Reading a Designed Binder for DsbC, One Mutation at a Time

The target is the disulfide bond corrector protein DsbC from Bacteroidota, possibly a single domain of it.

Target sequence: MKSIVLLSMLCSLIWSSVDAQILKPVKWSYAAKKTSATEATIFIKATMEKGWHIYSLDTPEGGPVGTSITFTPDRSYQLTGSVQQPKPASKLEKQFGVEVKYFENTVIFQQKIKLQETQASAKGEISFMVCSDQQCLPPSMIAFNVDIK

Starting binder, the first reference: DEDEIIDRIIRILIRILRRLLERLEDRIDRVERRLLILEVEVWEAEQRGNPDDEEEIRRKQREIRRLRRQLRRMRVRERQLQAQIRILEAL

Every structure and every change in binding described here is a computer prediction, not a laboratory measurement.

Q: Round 1 makes two mutations together, L36→E + R79→K. In the reference, L36 on the binder's first helix lies against the target's strand residues Y30, A31, F43, K45 and I108. R79, on the second helix, forms a salt bridge with the target's D19. What happens to predicted binding?

A: It becomes far weaker, and the reference stays as it is. Neither new side chain can be placed reliably in the model, so there are no new contacts to read. K79 keeps the positive charge of R79, whereas E36 puts a negative charge where a greasy side chain sat among largely nonpolar neighbors. That is a plausible cause, but the two mutations are not separated here.

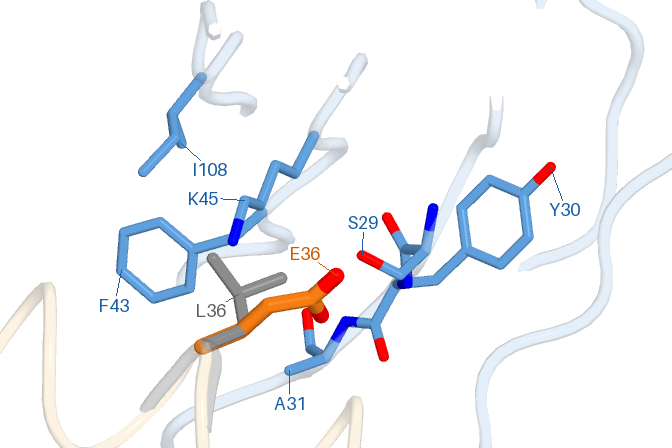
Close-up of L36→E, with the old side chain in gray, the new one in orange and target residues including Y30, A31, F43, K45 and I108 in blue. Throughout, dashed lines are the polar contacts of just the one model drawn; the text follows the consensus of the predictions, so the two can differ.

Q: Round 2 moves to the second helix with Q84→S + I87→L. Q84 rests on the target's L13, and I87 rests on its M9. How does the pair compare with the reference?

A: Predicted affinity is essentially unchanged, so the mutations are not kept. S84 only grazes L13, while L87 now leans on L13 instead of M9. One plausible reading is that the greasy contact is passed from one position to the other: serine is too small to cover much, and leucine is as oily as isoleucine.

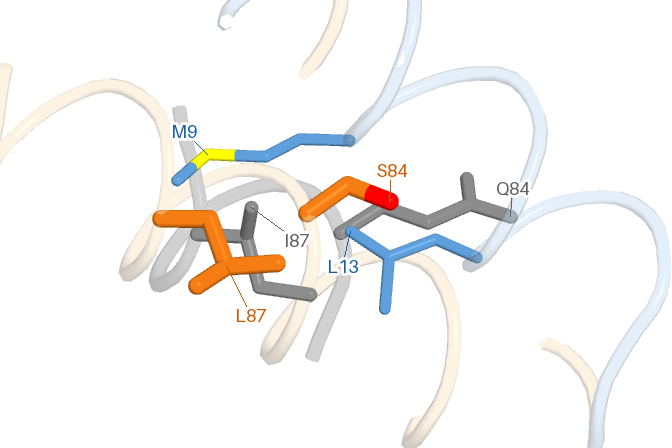
Close-up of Q84→S and I87→L, with the target's M9 and L13.

Q: Round 3 tries R33→E, which swaps a positive side chain for a negative one on the first helix. R33 makes only slight contact with the target's Y30 and A31. Does reversing the charge matter?

A: A large predicted gain follows, and R33→E is carried into the new reference. E33 settles against A31, a modest change in contact for so large an effect. Charge probably contributes: this face of the target carries lysines, which should suit a glutamate better than an arginine.

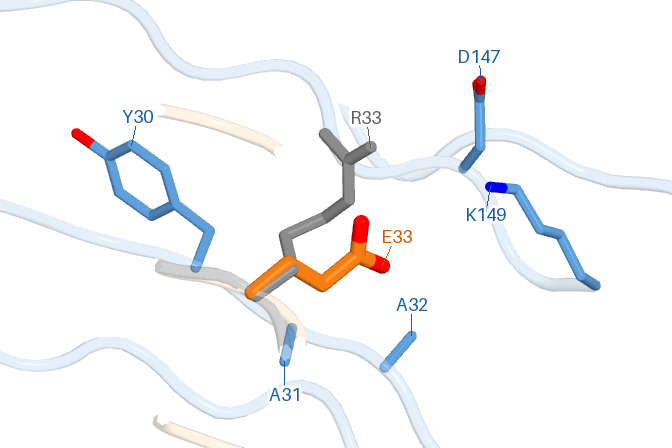
Close-up of R33→E, with the target's Y30, A31, A32, D147 and K149.

Q: Round 4 returns to position 36 with L36→T, a smaller and more polar side chain than leucine. L36 still covers the target's Y30, A31, F43, K45 and I108. Can threonine do the same job?

A: The modelled interface deteriorates badly, and the reference keeps L36. T36 still reaches A31, F43 and I108 but gives up Y30 and K45. Nearby, the binder's E32 picks up a hydrogen bond to S29 and a salt bridge with K45, and V40 touches I108, while E44 loses its salt bridge with the target's K33. The likely problem is lost greasy surface, which the new polar contacts do not make up for.

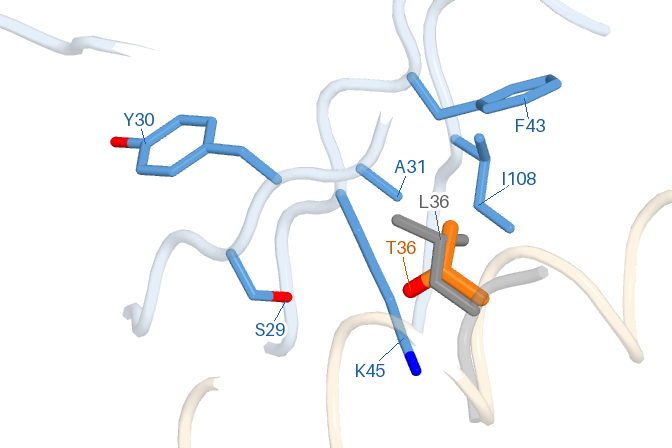
Close-up of L36→T, with the target's S29, Y30, A31, F43, K45 and I108.

Q: Round 5 trims a side chain with E32→A. E32, one residue before the new glutamate on the first helix, lies against the target's S29. What does the binder lose by giving up this acid?

A: Very little, it seems: predicted binding is about level with the reference, which stays in place. A32 hardly meets S29, and the salt bridge between the binder's E41 and the target's K33 also disappears from the model. Since S29 is small and uncharged, it probably offers a glutamate little to hold on to.

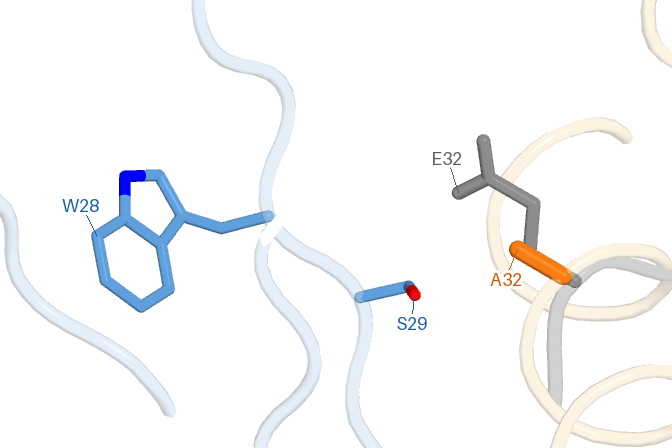
Close-up of E32→A, with the target's W28 and S29.

Q: Round 6 goes to the last residue of the binder with L91→K. L91 touches the target's V5. What does a lysine do at this loose end?

A: Predicted affinity does not noticeably move, and L91 stays. K91 has no lasting contact with the target, and the whole pose shifts. Three other contacts go as well: I6 with K2, R79 with D19, and Q84 with L13. A charged lysine has little reason to sit on a valine, but the contacts do not explain why losing so many of them costs nothing.

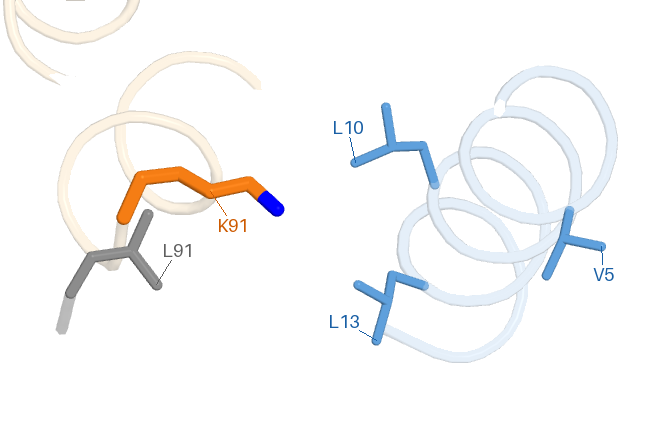
Close-up of L91→K, with the target's V5, L10 and L13.

Q: Round 7 tests I9→Y near the start of the first helix. I9 rests on L6, in a helix of the target. Does a larger, aromatic side chain hold on better?

A: There is no real difference in predicted binding, and the reference keeps I9. Y9 makes no lasting contact with the target, so even the touch on L6 is gone. Tyrosine is bulkier and more polar than isoleucine, which may be why it does not settle there. The contact itself appears to contribute little.

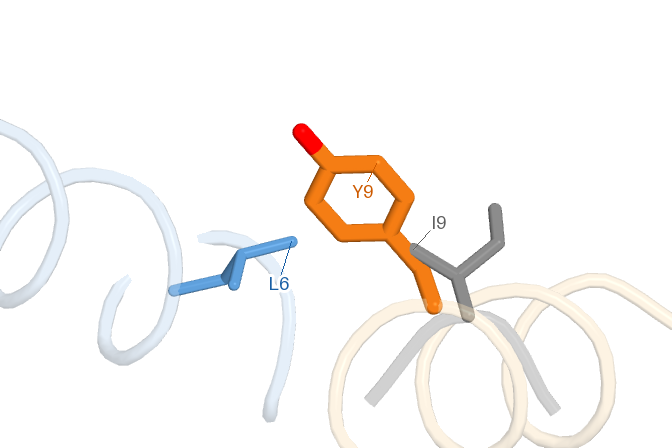
Close-up of I9→Y, with the target's L6.

Q: Round 8 makes a subtle change, E41→D, on the first helix. E41 forms a salt bridge with the target's K33. Aspartate carries the same charge on a side chain one carbon shorter. Is that carbon worth anything?

A: The shorter acid is predicted to stabilize the complex, a plain improvement, and E41→D joins the reference. D41 forms the same salt bridge with K33. The contact list therefore does not explain the gain; a shorter, less flexible side chain may simply fit this pairing better.

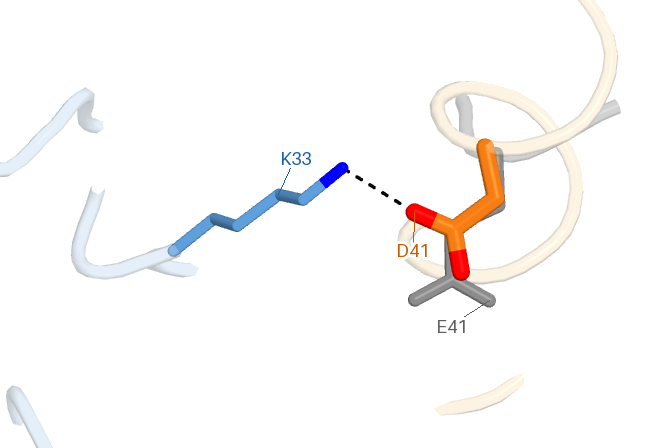
Close-up of E41→D, with the target's K33.

Q: Round 9 applies the same shortening at the binder's front end, E2→D. In the current reference E2 has no lasting contact with the target. Does the trick carry over?

A: It does not: predicted affinity holds steady, and E2 remains. D2 also goes without a lasting contact. With the charge preserved and no partner on either side of the swap, little change is to be expected.

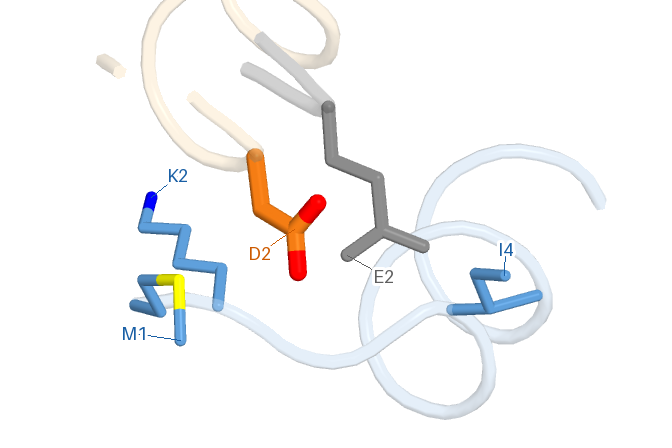
Close-up of E2→D, with the target's M1, K2 and I4.

Q: Round 10 shortens the acid at position 33, E33→D. E33 now lies against the target's A31 and forms a salt bridge with its K149. Will aspartate serve as well?

A: Here the shorter acid brings a large predicted loss, and E33 stays. The side chain of D33 makes a hydrogen bond to the backbone of Y30, but the contacts with A31 and K149 are gone. Elsewhere I87 gains L13 and E32 loses S29. Aspartate has the right charge but less reach, which probably costs it the lysine.

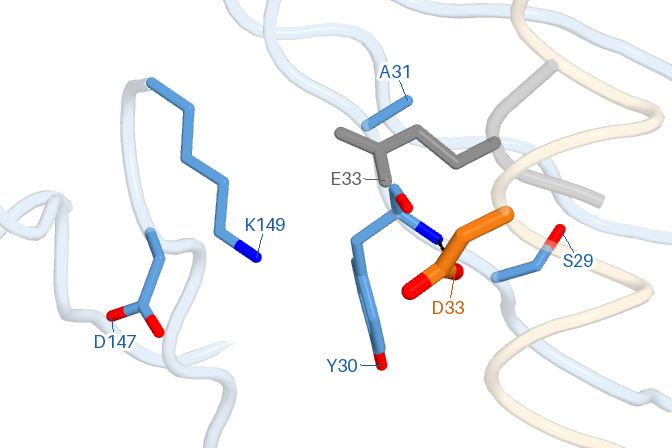
Close-up of E33→D, with the target's S29, Y30, A31, D147 and K149.

Q: Round 11 stays at the same position with E33→V, replacing the acid with a greasy side chain. The contacts at stake are again A31 and K149 on the target. Could oiliness replace charge beside an alanine?

A: Predicted binding is far weaker, and the reference is unchanged. V33 only brushes Y30 and A31, and it has no charge to offer K149. The missing negative charge is the likeliest reason, in keeping with what arginine and aspartate show at this position: both the sign of the charge and the length of the side chain seem to count.

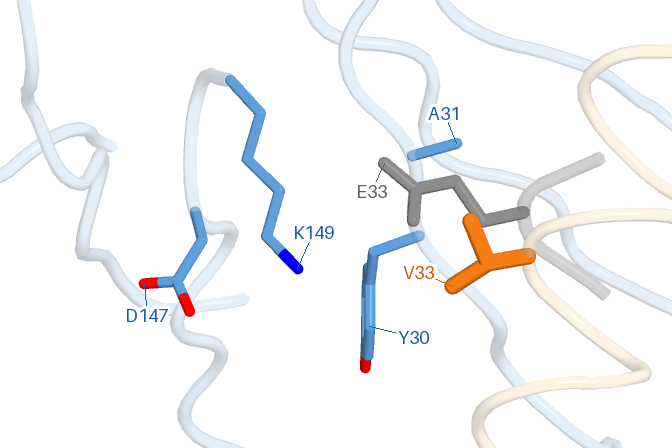
Close-up of E33→V, with the target's Y30, A31, D147 and K149.

Q: Round 12 pairs I6→V + D41→Y, both on the first helix. I6 touches the target's S3, and D41 holds the salt bridge with K33. What does the combination do?

A: The complex is predicted to be destabilized, clearly though not drastically, and neither mutation is kept. V6 shifts its contact to K2, while Y41 finds no lasting contact at all. Losing the acid opposite K33 is the more obvious suspect, because tyrosine is normally uncharged, but the pair was tried only together.

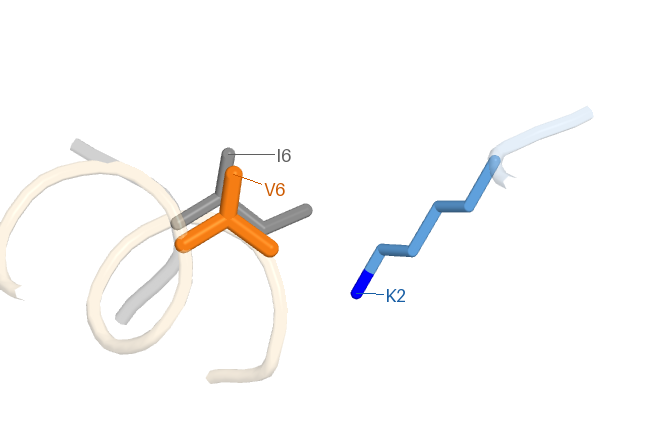
Close-up of I6→V, with the target's K2.

Q: Round 13 brings two aromatic rings to the second helix, Q80→F + L88→F. Neither Q80 nor L88 has a lasting contact with the target. Do the rings gain a grip?

A: They find contacts, F80 on S17 and F88 on L13, yet the predicted affinity is no different and the reference stands. Large greasy rings can easily find something to touch. Contact at this edge does not appear to convert into predicted strength.

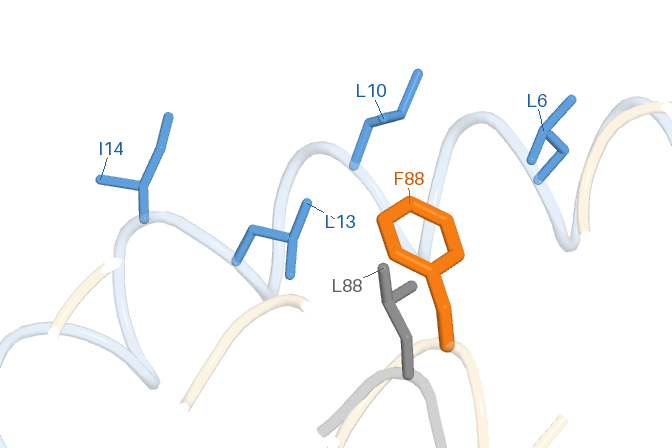
Close-up of L88→F, with the target's L6, L10, L13 and I14.

Q: Round 14 keeps to position 88 with a gentler mutation, L88→I. The two side chains are equally greasy and differ only in shape. L88 has no lasting contact to lose. Does the shape matter?

A: The prediction barely registers the change, and L88 stays. I88 now rests on L13, and so does its neighbor I87. As with phenylalanine, an extra greasy touch on L13 leaves the result where it was, perhaps because this patch is already well enough served.

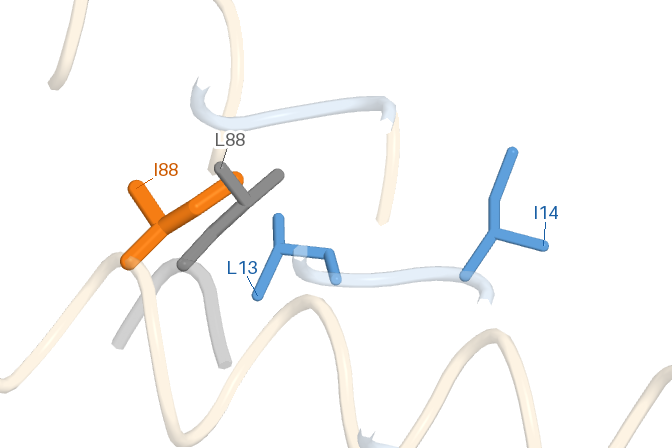
Close-up of L88→I, with the target's L13 and I14.

Q: Round 15 comes back to the first helix with L36→F. L36 still covers Y30, A31, F43, K45 and I108 on the target. Phenylalanine is also greasy, but bigger and flat. Is greasiness enough here?

A: Apparently not: the predicted loss is large, and L36 stays. The model cannot place F36 with any confidence, so its contacts cannot be read. The ring is probably too bulky for a space that leucine fills. Threonine, glutamate and phenylalanine have now all appeared here in designs that fare far worse.

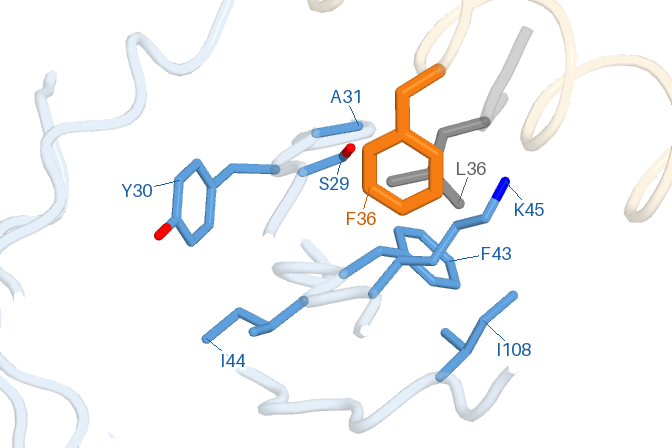
Close-up of L36→F, with the target's S29, Y30, A31, F43, I44, K45 and I108.

Q: Round 16 tries E2→M at the front of the first helix, trading an acid for a long, greasy side chain. E2 has no lasting contact in the reference. Does methionine find one?

A: Only a faint one, with the target's S3, and predicted binding stays level. The reference keeps E2. A small polar serine gives methionine little greasy surface to cover, which fits the flat result.

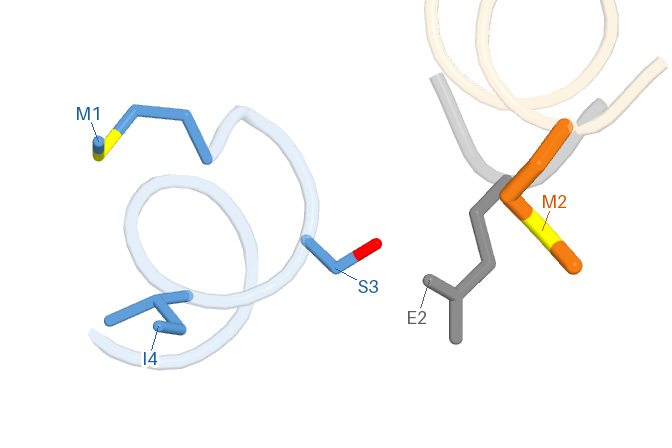
Close-up of E2→M, with the target's M1, S3 and I4.

Q: Round 17 combines D1→S + E32→A. D1, at the very start of the binder, touches nothing lasting, and E32 again lies against the target's S29. E32→A has been tried alone, before E41→D joined the reference. What does the pair do now?

A: The modelled interface improves plainly, and both mutations enter the reference. S1 still has no lasting contact, and A32 only skims S29. Elsewhere I6 comes to rest on L6, and I87 on L13. The direct contacts do not explain the gain. Since E32→A alone made no difference earlier, D1→S, the pairing or the changed background could each be responsible.

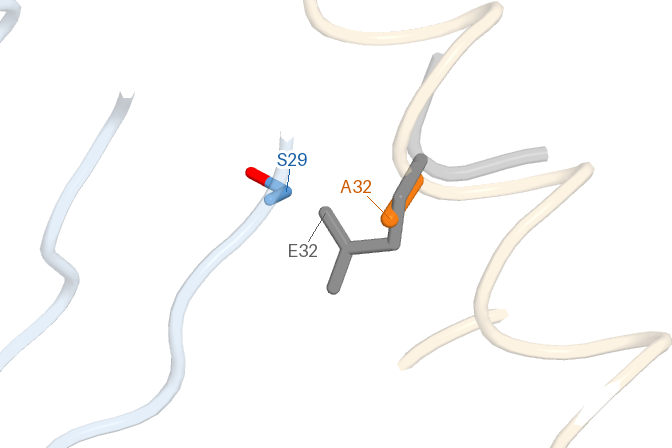
Close-up of E32→A, with the target's S29.

Q: Round 18 joins D3→E + Q84→R. D3, on the first helix, forms a salt bridge with the target's K2, and Q84, on the second, rests on I14. What follows from lengthening one side chain and charging the other?

A: Predicted affinity is much the same, so the reference is left alone. Neither E3 nor R84 keeps a lasting contact with the target. The binder's R75 also no longer sits close to the like-charged K27. Relief from that repulsion might offset the lost contacts, but this is only a guess.

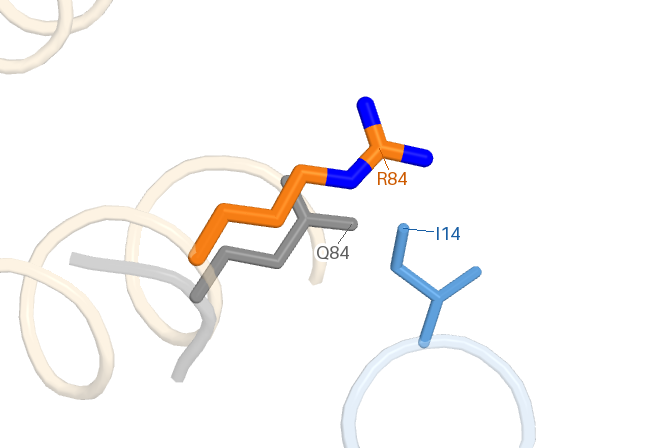
Close-up of Q84→R, with the target's I14.

The best design overall is therefore the reference set in round 17. It carries D1→S, E32→A, R33→E and E41→D, its predicted binding is far stronger than the starting binder's, and its modelled interface is confident.

Final binder: SEDEIIDRIIRILIRILRRLLERLEDRIDRVAERLLILEVDVWEAEQRGNPDDEEEIRRKQREIRRLRRQLRRMRVRERQLQAQIRILEAL

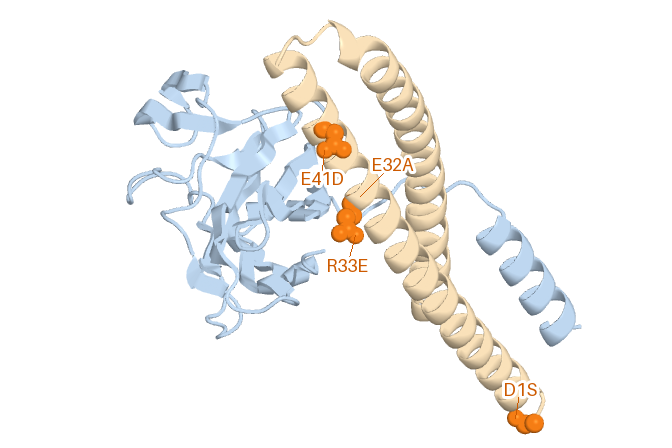
The whole final complex, with the target in pale blue, the binder in pale orange and the side chains that differ from the start as orange spheres.

What does this target want from a binder? The predictions favor a first helix that combines one well-fitted greasy side chain with well-placed acids. Position 36 is the greasy anchor, set against Y30, A31, F43, K45 and I108. Leucine is favored there: threonine and phenylalanine each bring a large predicted loss alone, and glutamate does so alongside R79→K. I37 and V40 add greasy contacts with A31 and F43, though neither was varied.

The acids face the target's lysines, and their length matters position by position. At 33 the predictions favor glutamate over arginine, aspartate and valine, all by a wide margin. At 41, opposite K33, they favor aspartate over glutamate; tyrosine appears only in a weaker pair, so its own effect is unproven. E39 and E44 pair with K45 and K33 in the final model, and keeping them acidic is sensible but untested.

The second helix and the binder's two ends look more forgiving. Changes at 2, 9, 88 and 91 each leave the prediction level, as do the paired changes at 84 and 87, at 80 and 88, and at 3 and 84. New contacts there are weak evidence of a better binder. Alanine at 32 is tolerated, and it belongs to the improved pair with D1→S, whose separate contributions remain open.

What the predictions advise against is a polar, charged or oversized side chain at 36, and a positive, shortened or uncharged one at 33.